The starting design was a 126-residue nanobody that sat against a largely helical face of the FAD assembly factor SdhE from Candidatus Tenderia electrophaga. All structures and binding changes described here were predicted by computation, and none was observed in an experiment.

Target sequence: MSAEPDLNQATKSRLQWRCRRGMLELDLLLQPFVERRYDHLSAEEKQQFHALLDFQDQELLECLMLQKPPEDETLNDIIRKVRNTV

Starting nanobody: QVQLVESGGGLVQAGDSLRLSCAASGRSSSRYFDGWFRQALGKEREFVAVINAMGDFTSYTDSVKGRFTISRDNAKNTVYLQMNSLKPEDTAVYYCARINLFNKFSSSLAGYVDYWGQGTQVTVSS

Structure prediction before any mutation:
């Protein structure tokens, strides 16, 4: 693990691909966050972001753009960070 | 209230370049995007390019990628669209737009526009 720096680049590229949702509105929120903030997150925050990306696009729109809280309250802080990165 | 004023449109030949400017005045929230849309005669207004308020994230419609560049100068409150390698199908009225993605829903990006400019005509002859 510690001897595999190329895994971090492969993971980042896969993450960038997952943030291409086909809705420009979501891409405008998710892609700047990945570029500027993701690498500075704690391991727990990174796991929360990955869980957020498992949402369907409608759920993402509701929590990121319409302020509908998710059922999983542990995601509230990562959602707030994504909303504030634009 | 925000007012947006476009300039820089005109008549050019295919292959030419043109630079549009959009001067913004007034105050809006800190979480916004600025963009360019265009409307050809008889067609719907379509998205062209968007830039975030910091100016470090941009996105483009596929037909202009590699030819158009959106940028901003925040000291001048101005957004630019550099249009290179212009084609007759780029002929349209170009509108500057300020976009707010929060606390509303729309089926298109244009529906998130809070403020439109008056438009500037770009005509590209063959």
């Amino acid at each position: 693990m510690s001897a595999e720096p190329d895994l971090n680049q492969a993971t980042k590229s896969r993450l960038q691909w997952r943030c291409r949702r086909g809705m420009l509105e979501l891409d405008l929120l998710l892609q700047p966050f990945v570029e500027r903030r993701y690498d500075h997150l704690s391991a727990e925050e990174k796991q929360q972001f990955h869980a957020l990306l498992d949402f369907q696009d409608q759920e993402l729109l509701e929590c990121l753009m319409l302020q509908k809280p998710p059922e999983d309250e542990t995601l509230n802080d990562i959602i707030r960070k994504v909303r504030n990165t634009v | 209230q925000v007012q947006l004023v476009e300039s820089g449109g005109g008549l050019v030949q295919a292959g030419d370049s043109l630079r549009l400017s959009c001067a913004a005045s007034g105050r809006s929230s800190s979480r916004y995007f600025d963009g360019w849309f265009r409307q050809a005669l008889g067609k719907e207004r379509e998205f062209v390019a968007v830039i975030n308020a910091m100016g470090d994230f941009t996105s483009y419609t596929d037909s202009v990628k590699g030819r158009f560049t959106i940028s901003r100068d925040n000291a001048k409150n101005t957004v630019y669209l550099q249009m290179n390698s212009l084609k007759p199908e780029d002929t349209a009225v170009y509108y500057c737009a300020r976009i707010n993605l929060f606390n509303k829903f729309s089926s298109s990006l244009a529906g998130y526009v809070d403020y439109w400019g008056q438009g500037t005509q770009v005509t590209v002859s063959s």

Residues are numbered sequentially along each chain, without an antibody numbering scheme. The binder's F33, F47, V50, F57, L101, F102 and L109 gathered around three target leucines, L24, L28 and L29. On one side, D56 in CDR2 formed a salt bridge with target R36. On the other, N103, F105 and Y112 in CDR3 reached the target's stretch from L61 to Q67.

The first trial made the mutation F57L in CDR2, and predicted affinity fell. The phenylalanine had rested against target L28, Q31 and P32. Leucine kept L28 and P32 but missed Q31, and the neighbouring binder residue D56 stopped packing against target R36. A flat ring probably covered this piece of helix better than a smaller, branched side chain.

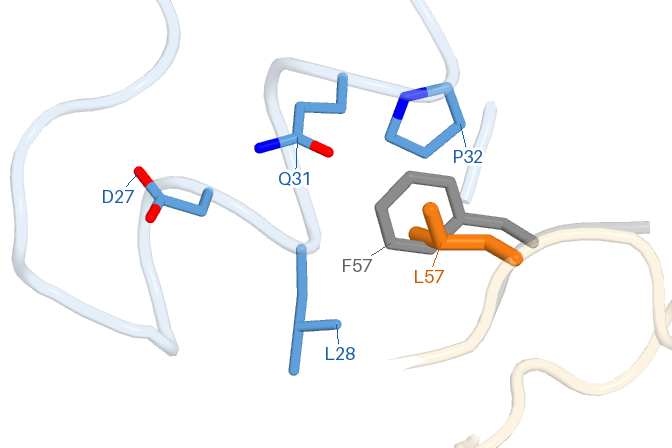
F57L beside target D27, L28, Q31 and P32, with the old side chain in gray, the new one in orange and target residues in blue. Throughout, dashed lines are the polar contacts of just the one model drawn; the text follows the consensus of the predictions, so the two can differ.

In the second trial, S106D in CDR3 underperformed the starting design in silico. Serine and aspartate alike only grazed target E25. An added negative charge near that glutamate may have been unfavourable, but the contacts did not establish a cause.

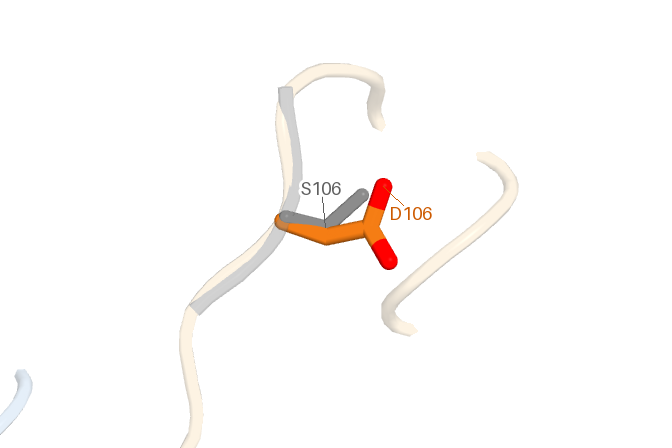
S106D, with no target residue close enough to be drawn.

The third trial, L101N in CDR3, was predicted to diminish binding severely. The leucine had nestled against target E25, L28 and L29, whereas the variant could not be placed on the target with confidence. A polar amide is similar in size to leucine but was probably a poor partner for this hydrophobic patch.

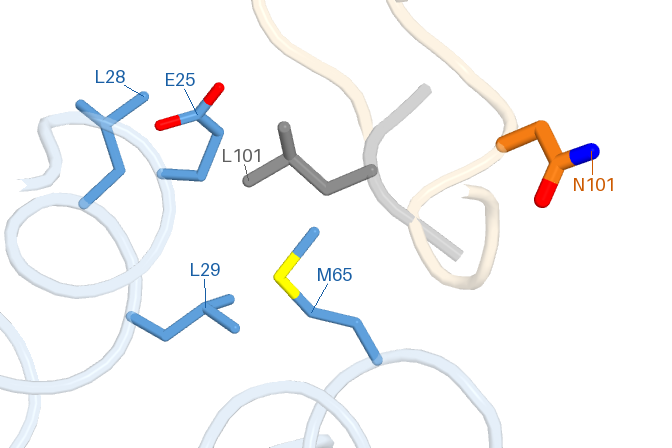
L101N laid onto the earlier design's pose, with target E25, L28, L29 and M65.

Predicted affinity decreased with S106Y in the fourth trial. The serine's faint contact with target E25 gave way to a tyrosine with no lasting partner. Taken with the aspartate result, this suggested that a small, neutral residue suited the loop here.

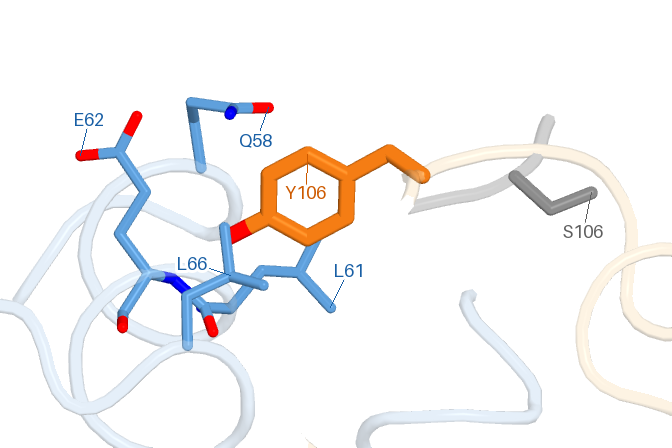
S106Y with target Q58, L61, E62 and L66.

The fifth trial introduced F105P in CDR3 and was far inferior by the score. Phenylalanine had packed against target L61, while proline met L66 instead. The backbone hydrogen bond from binder N103 to target M65 disappeared, as did the packing of binder D56 against target R36. Proline restricts the backbone, so it may have distorted the loop as well as removing an aromatic surface.

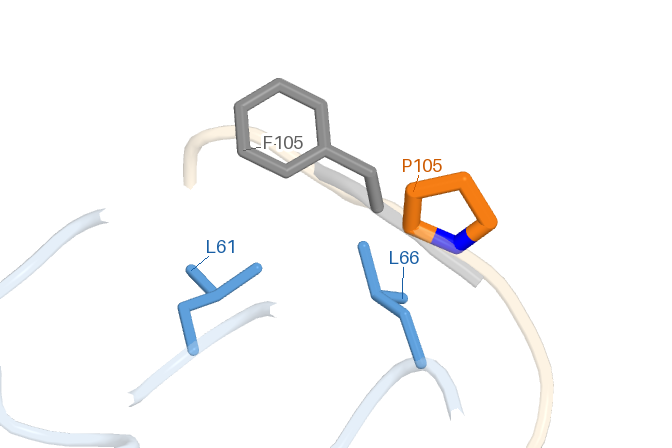
F105P with target L61 and L66.

With L101M, the sixth trial, predicted affinity fell. Methionine retained the leucine's contacts with target E25, L28 and L29 and even added M65, so touching more residues was not enough. The loss was milder than with asparagine, suggesting that the site preferred a hydrophobic side chain, with compact leucine fitting better than flexible methionine.

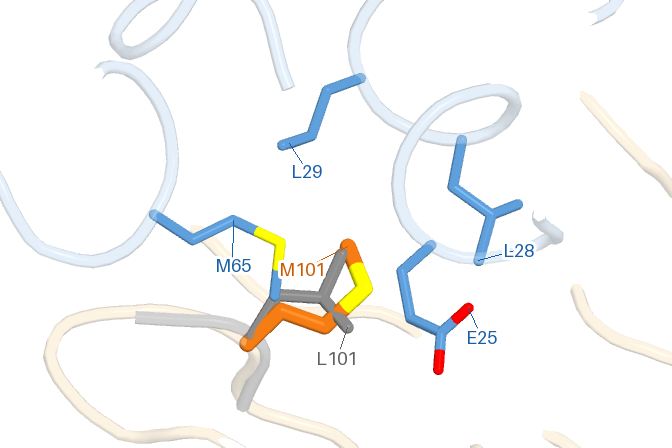
L101M with target E25, L28, L29 and M65.

In the seventh trial, L109R in CDR3 greatly underperformed the starting design in silico. Leucine had lain against target L24, but arginine merely brushed E25 and Q58, and the nanobody shifted. New contacts appeared, including binder F37 against target L24 and a salt bridge from binder D62 to target R20, while binder F57 left target L28. These gains apparently could not replace the original hydrophobic fit.

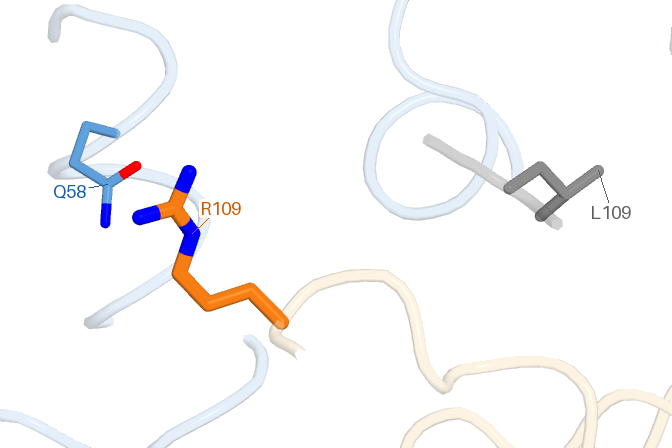
L109R with target Q58, the old binder laid onto the new pose.

The eighth trial, D56Y in CDR2, was predicted to boost binding. Tyrosine gave up the salt bridge with target R36, but packed against P32, E35, R36 and V86 and hydrogen-bonded to the backbones of P32 and V86. Binder N52 also gained a hydrogen bond to the backbone of target V86, although binder F33 lost touch with that residue. Broad packing and new hydrogen bonds seemed to outweigh one charge pair. This variant became the best design so far, and D56Y was carried forward.

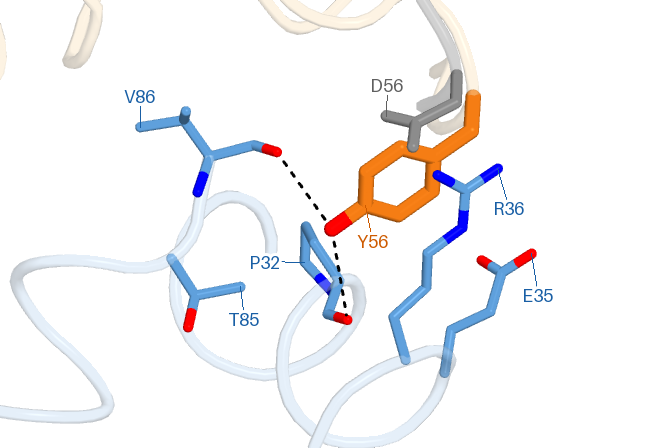
D56Y with target P32, E35, R36, T85 and V86.

Adding F105Y in the ninth trial left predicted affinity essentially unchanged. Either ring lay against target L61, and the hydroxyl found no evident role. Unlike proline, tyrosine appeared to preserve what mattered here, but phenylalanine was retained.

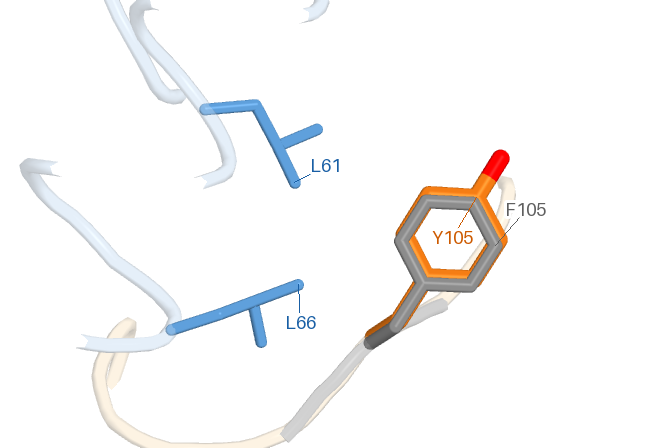
F105Y with target L61 and L66.

Predicted affinity fell sharply in the tenth trial, with N103Y in CDR3. The asparagine's backbone had hydrogen-bonded to that of target M65. Tyrosine held no stable contact, and the nanobody adopted a different pose. Even a backbone bond can depend on the side chain, and the bulky ring may have prevented the loop's close approach.

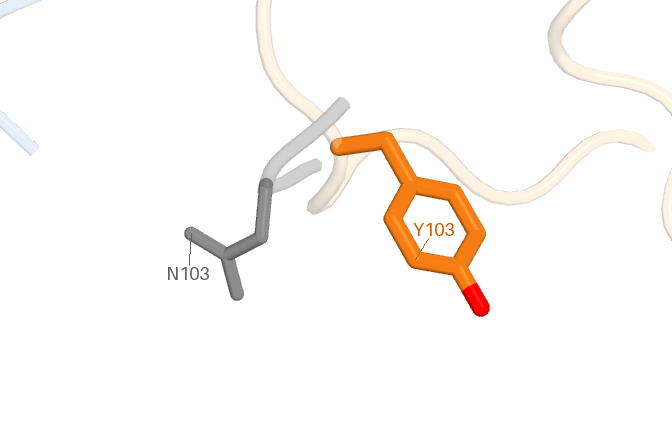
N103Y, the old binder laid onto the new pose, with no target residue near enough to be drawn.

The eleventh trial, Y112W in CDR3, was far inferior by the score to the best design so far. Tyrosine had packed against target E25 and M65, but no reliable pose emerged with tryptophan. Aromatic character alone was insufficient, perhaps because the larger ring system did not fit.

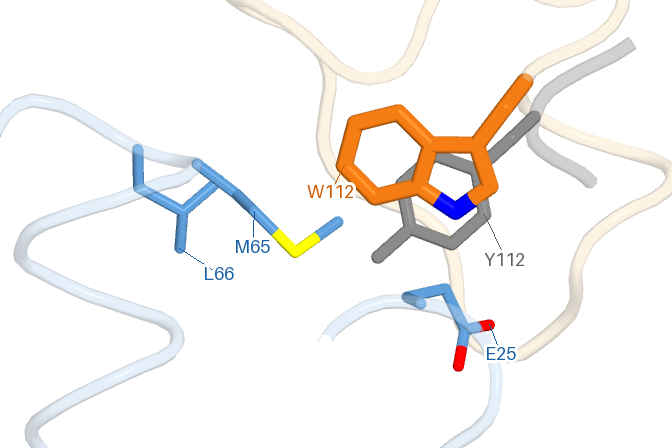
Y112W with target E25, M65 and L66.

In the twelfth trial, Y56R caused a large decrease in predicted affinity. Of the tyrosine's target partners, arginine kept only R36, bringing two positive charges together. The hydrogen bonds to the target backbone from binder positions 56 and 52 vanished. Repulsion and lost packing probably outweighed gains elsewhere, such as binder F33 and F102 meeting target V86.

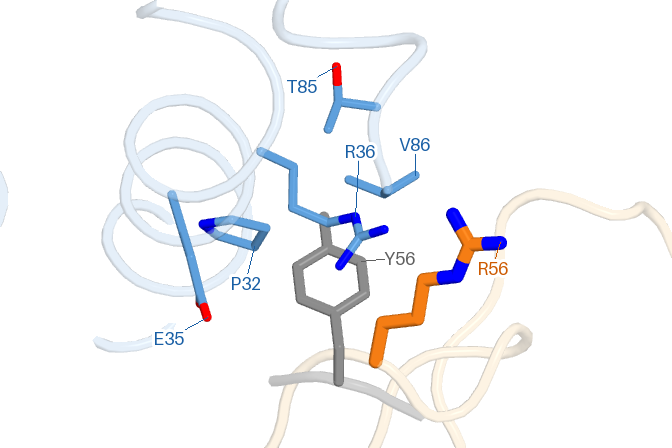
Y56R with target P32, E35, R36, T85 and V86.

The thirteenth trial made Y112V, which was predicted to diminish binding greatly. The variant had no dependable placement, and valine was probably too short to span target E25 and M65 as tyrosine had. With both a larger and a smaller residue faring poorly, this position appeared to need a particular shape.

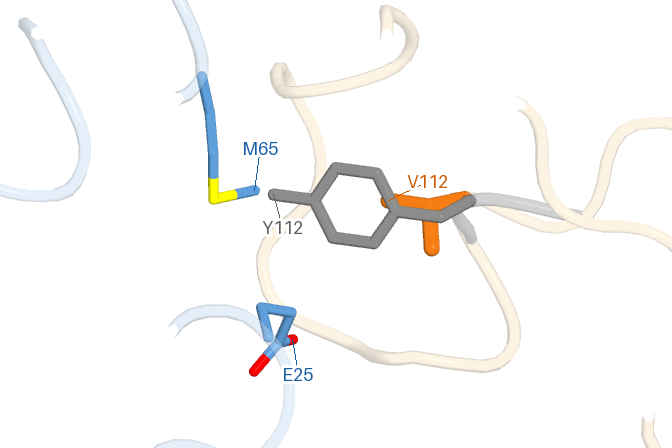
Y112V laid onto the earlier design's pose, with target E25 and M65.

In the fourteenth trial, S30T in CDR1 roughly matched the best design so far in silico and was not kept. Both residues only skimmed target V86, so the extra methyl group at this edge presumably had little to act on.

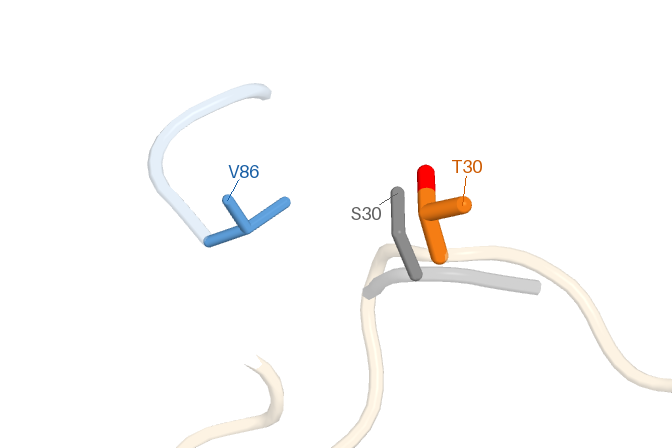
S30T with target V86.

Predicted affinity dropped steeply with L109P in the fifteenth trial. Where leucine had leaned on target L24, proline left the whole pose uncertain. Like arginine, it removed the leucine's hydrophobic reach, and it may also have strained the loop.

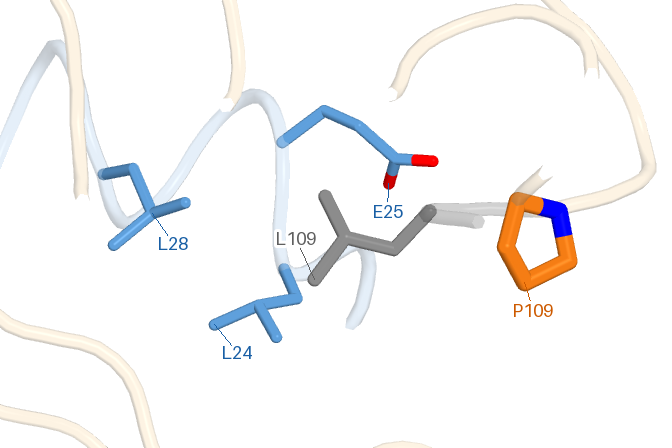
L109P laid onto the earlier design's pose, with target L24, E25 and L28.

The sixteenth trial introduced F57Y, and predicted affinity rose. Tyrosine covered target L28, Q31 and P32 just as phenylalanine had, so the contacts did not explain the gain. It kept the ring that leucine had lacked, and its hydroxyl may have suited the partly polar surroundings. F57Y joined D56Y in the best design so far.

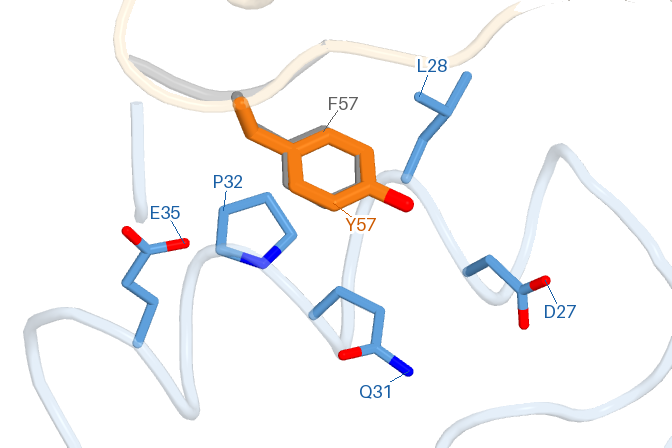
F57Y with target D27, L28, Q31, P32 and E35.

In the seventeenth trial, K104D in CDR3 underperformed by a wide margin in silico. Lysine had only lightly touched target M65 and L66, and aspartate made no consistent contact. However, binder N103 lost its backbone bond to target M65 and its packing against Q67, and binder F33 parted from target L29. A new backbone hydrogen bond from binder L109 to target E25 did not compensate. The charge reversal probably acted indirectly, by unsettling the loop.

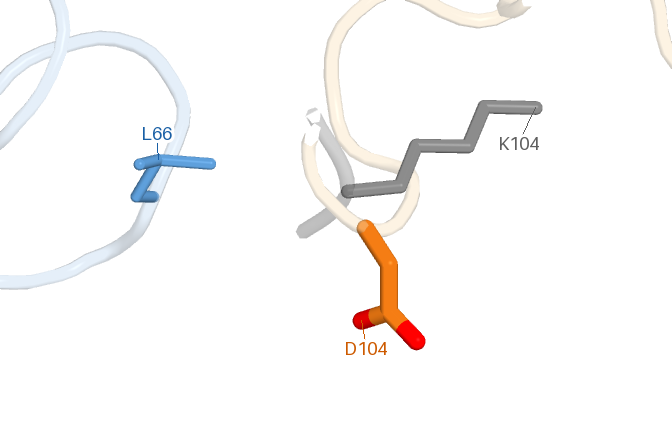
K104D with target L66.

The best design overall carried D56Y and F57Y. It was far superior to the starting design by the score, and its interface was predicted with confidence.

Final nanobody: QVQLVESGGGLVQAGDSLRLSCAASGRSSSRYFDGWFRQALGKEREFVAVINAMGYYTSYTDSVKGRFTISRDNAKNTVYLQMNSLKPEDTAVYYCARINLFNKFSSSLAGYVDYWGQGTQVTVSS

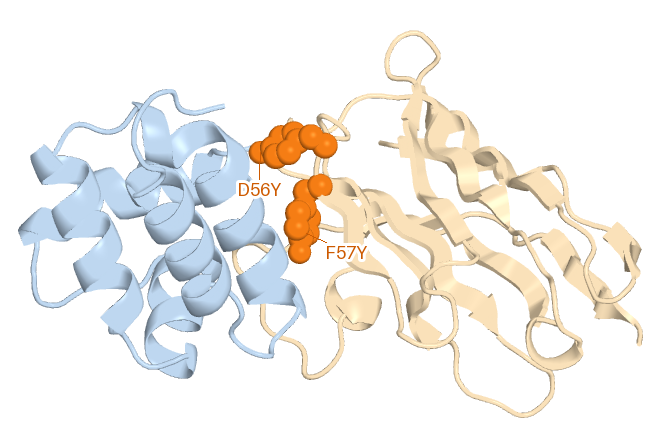
The final complex, with the target in pale blue, the binder in pale orange and the side chains of D56Y and F57Y as orange spheres.

Taken together, the predictions favoured a binder that covered target L24, L28 and L29 with hydrophobic side chains, supplied here by F33, F47, V50, L101 and F102, with leucine the best residue tried at 101. In CDR2 they favoured tyrosine at 56, which combined packing against target P32, E35, R36 and V86 with hydrogen bonding to the target backbone, and tyrosine at 57 over target L28, Q31 and P32. In CDR3 they favoured asparagine at 103 for the backbone bond to target M65, an aromatic ring at 105 against target L61, and tyrosine at 112 across target E25 and M65.

They also favoured keeping the binder's K104, S106 and L109, although none was a prominent contact in the final complex. The changes they disfavoured most were arginine at binder position 56 or 109, aspartate at 104, proline at 105 or 109, a polar amide at 101, a bulky ring at 103, and a larger or smaller side chain at 112.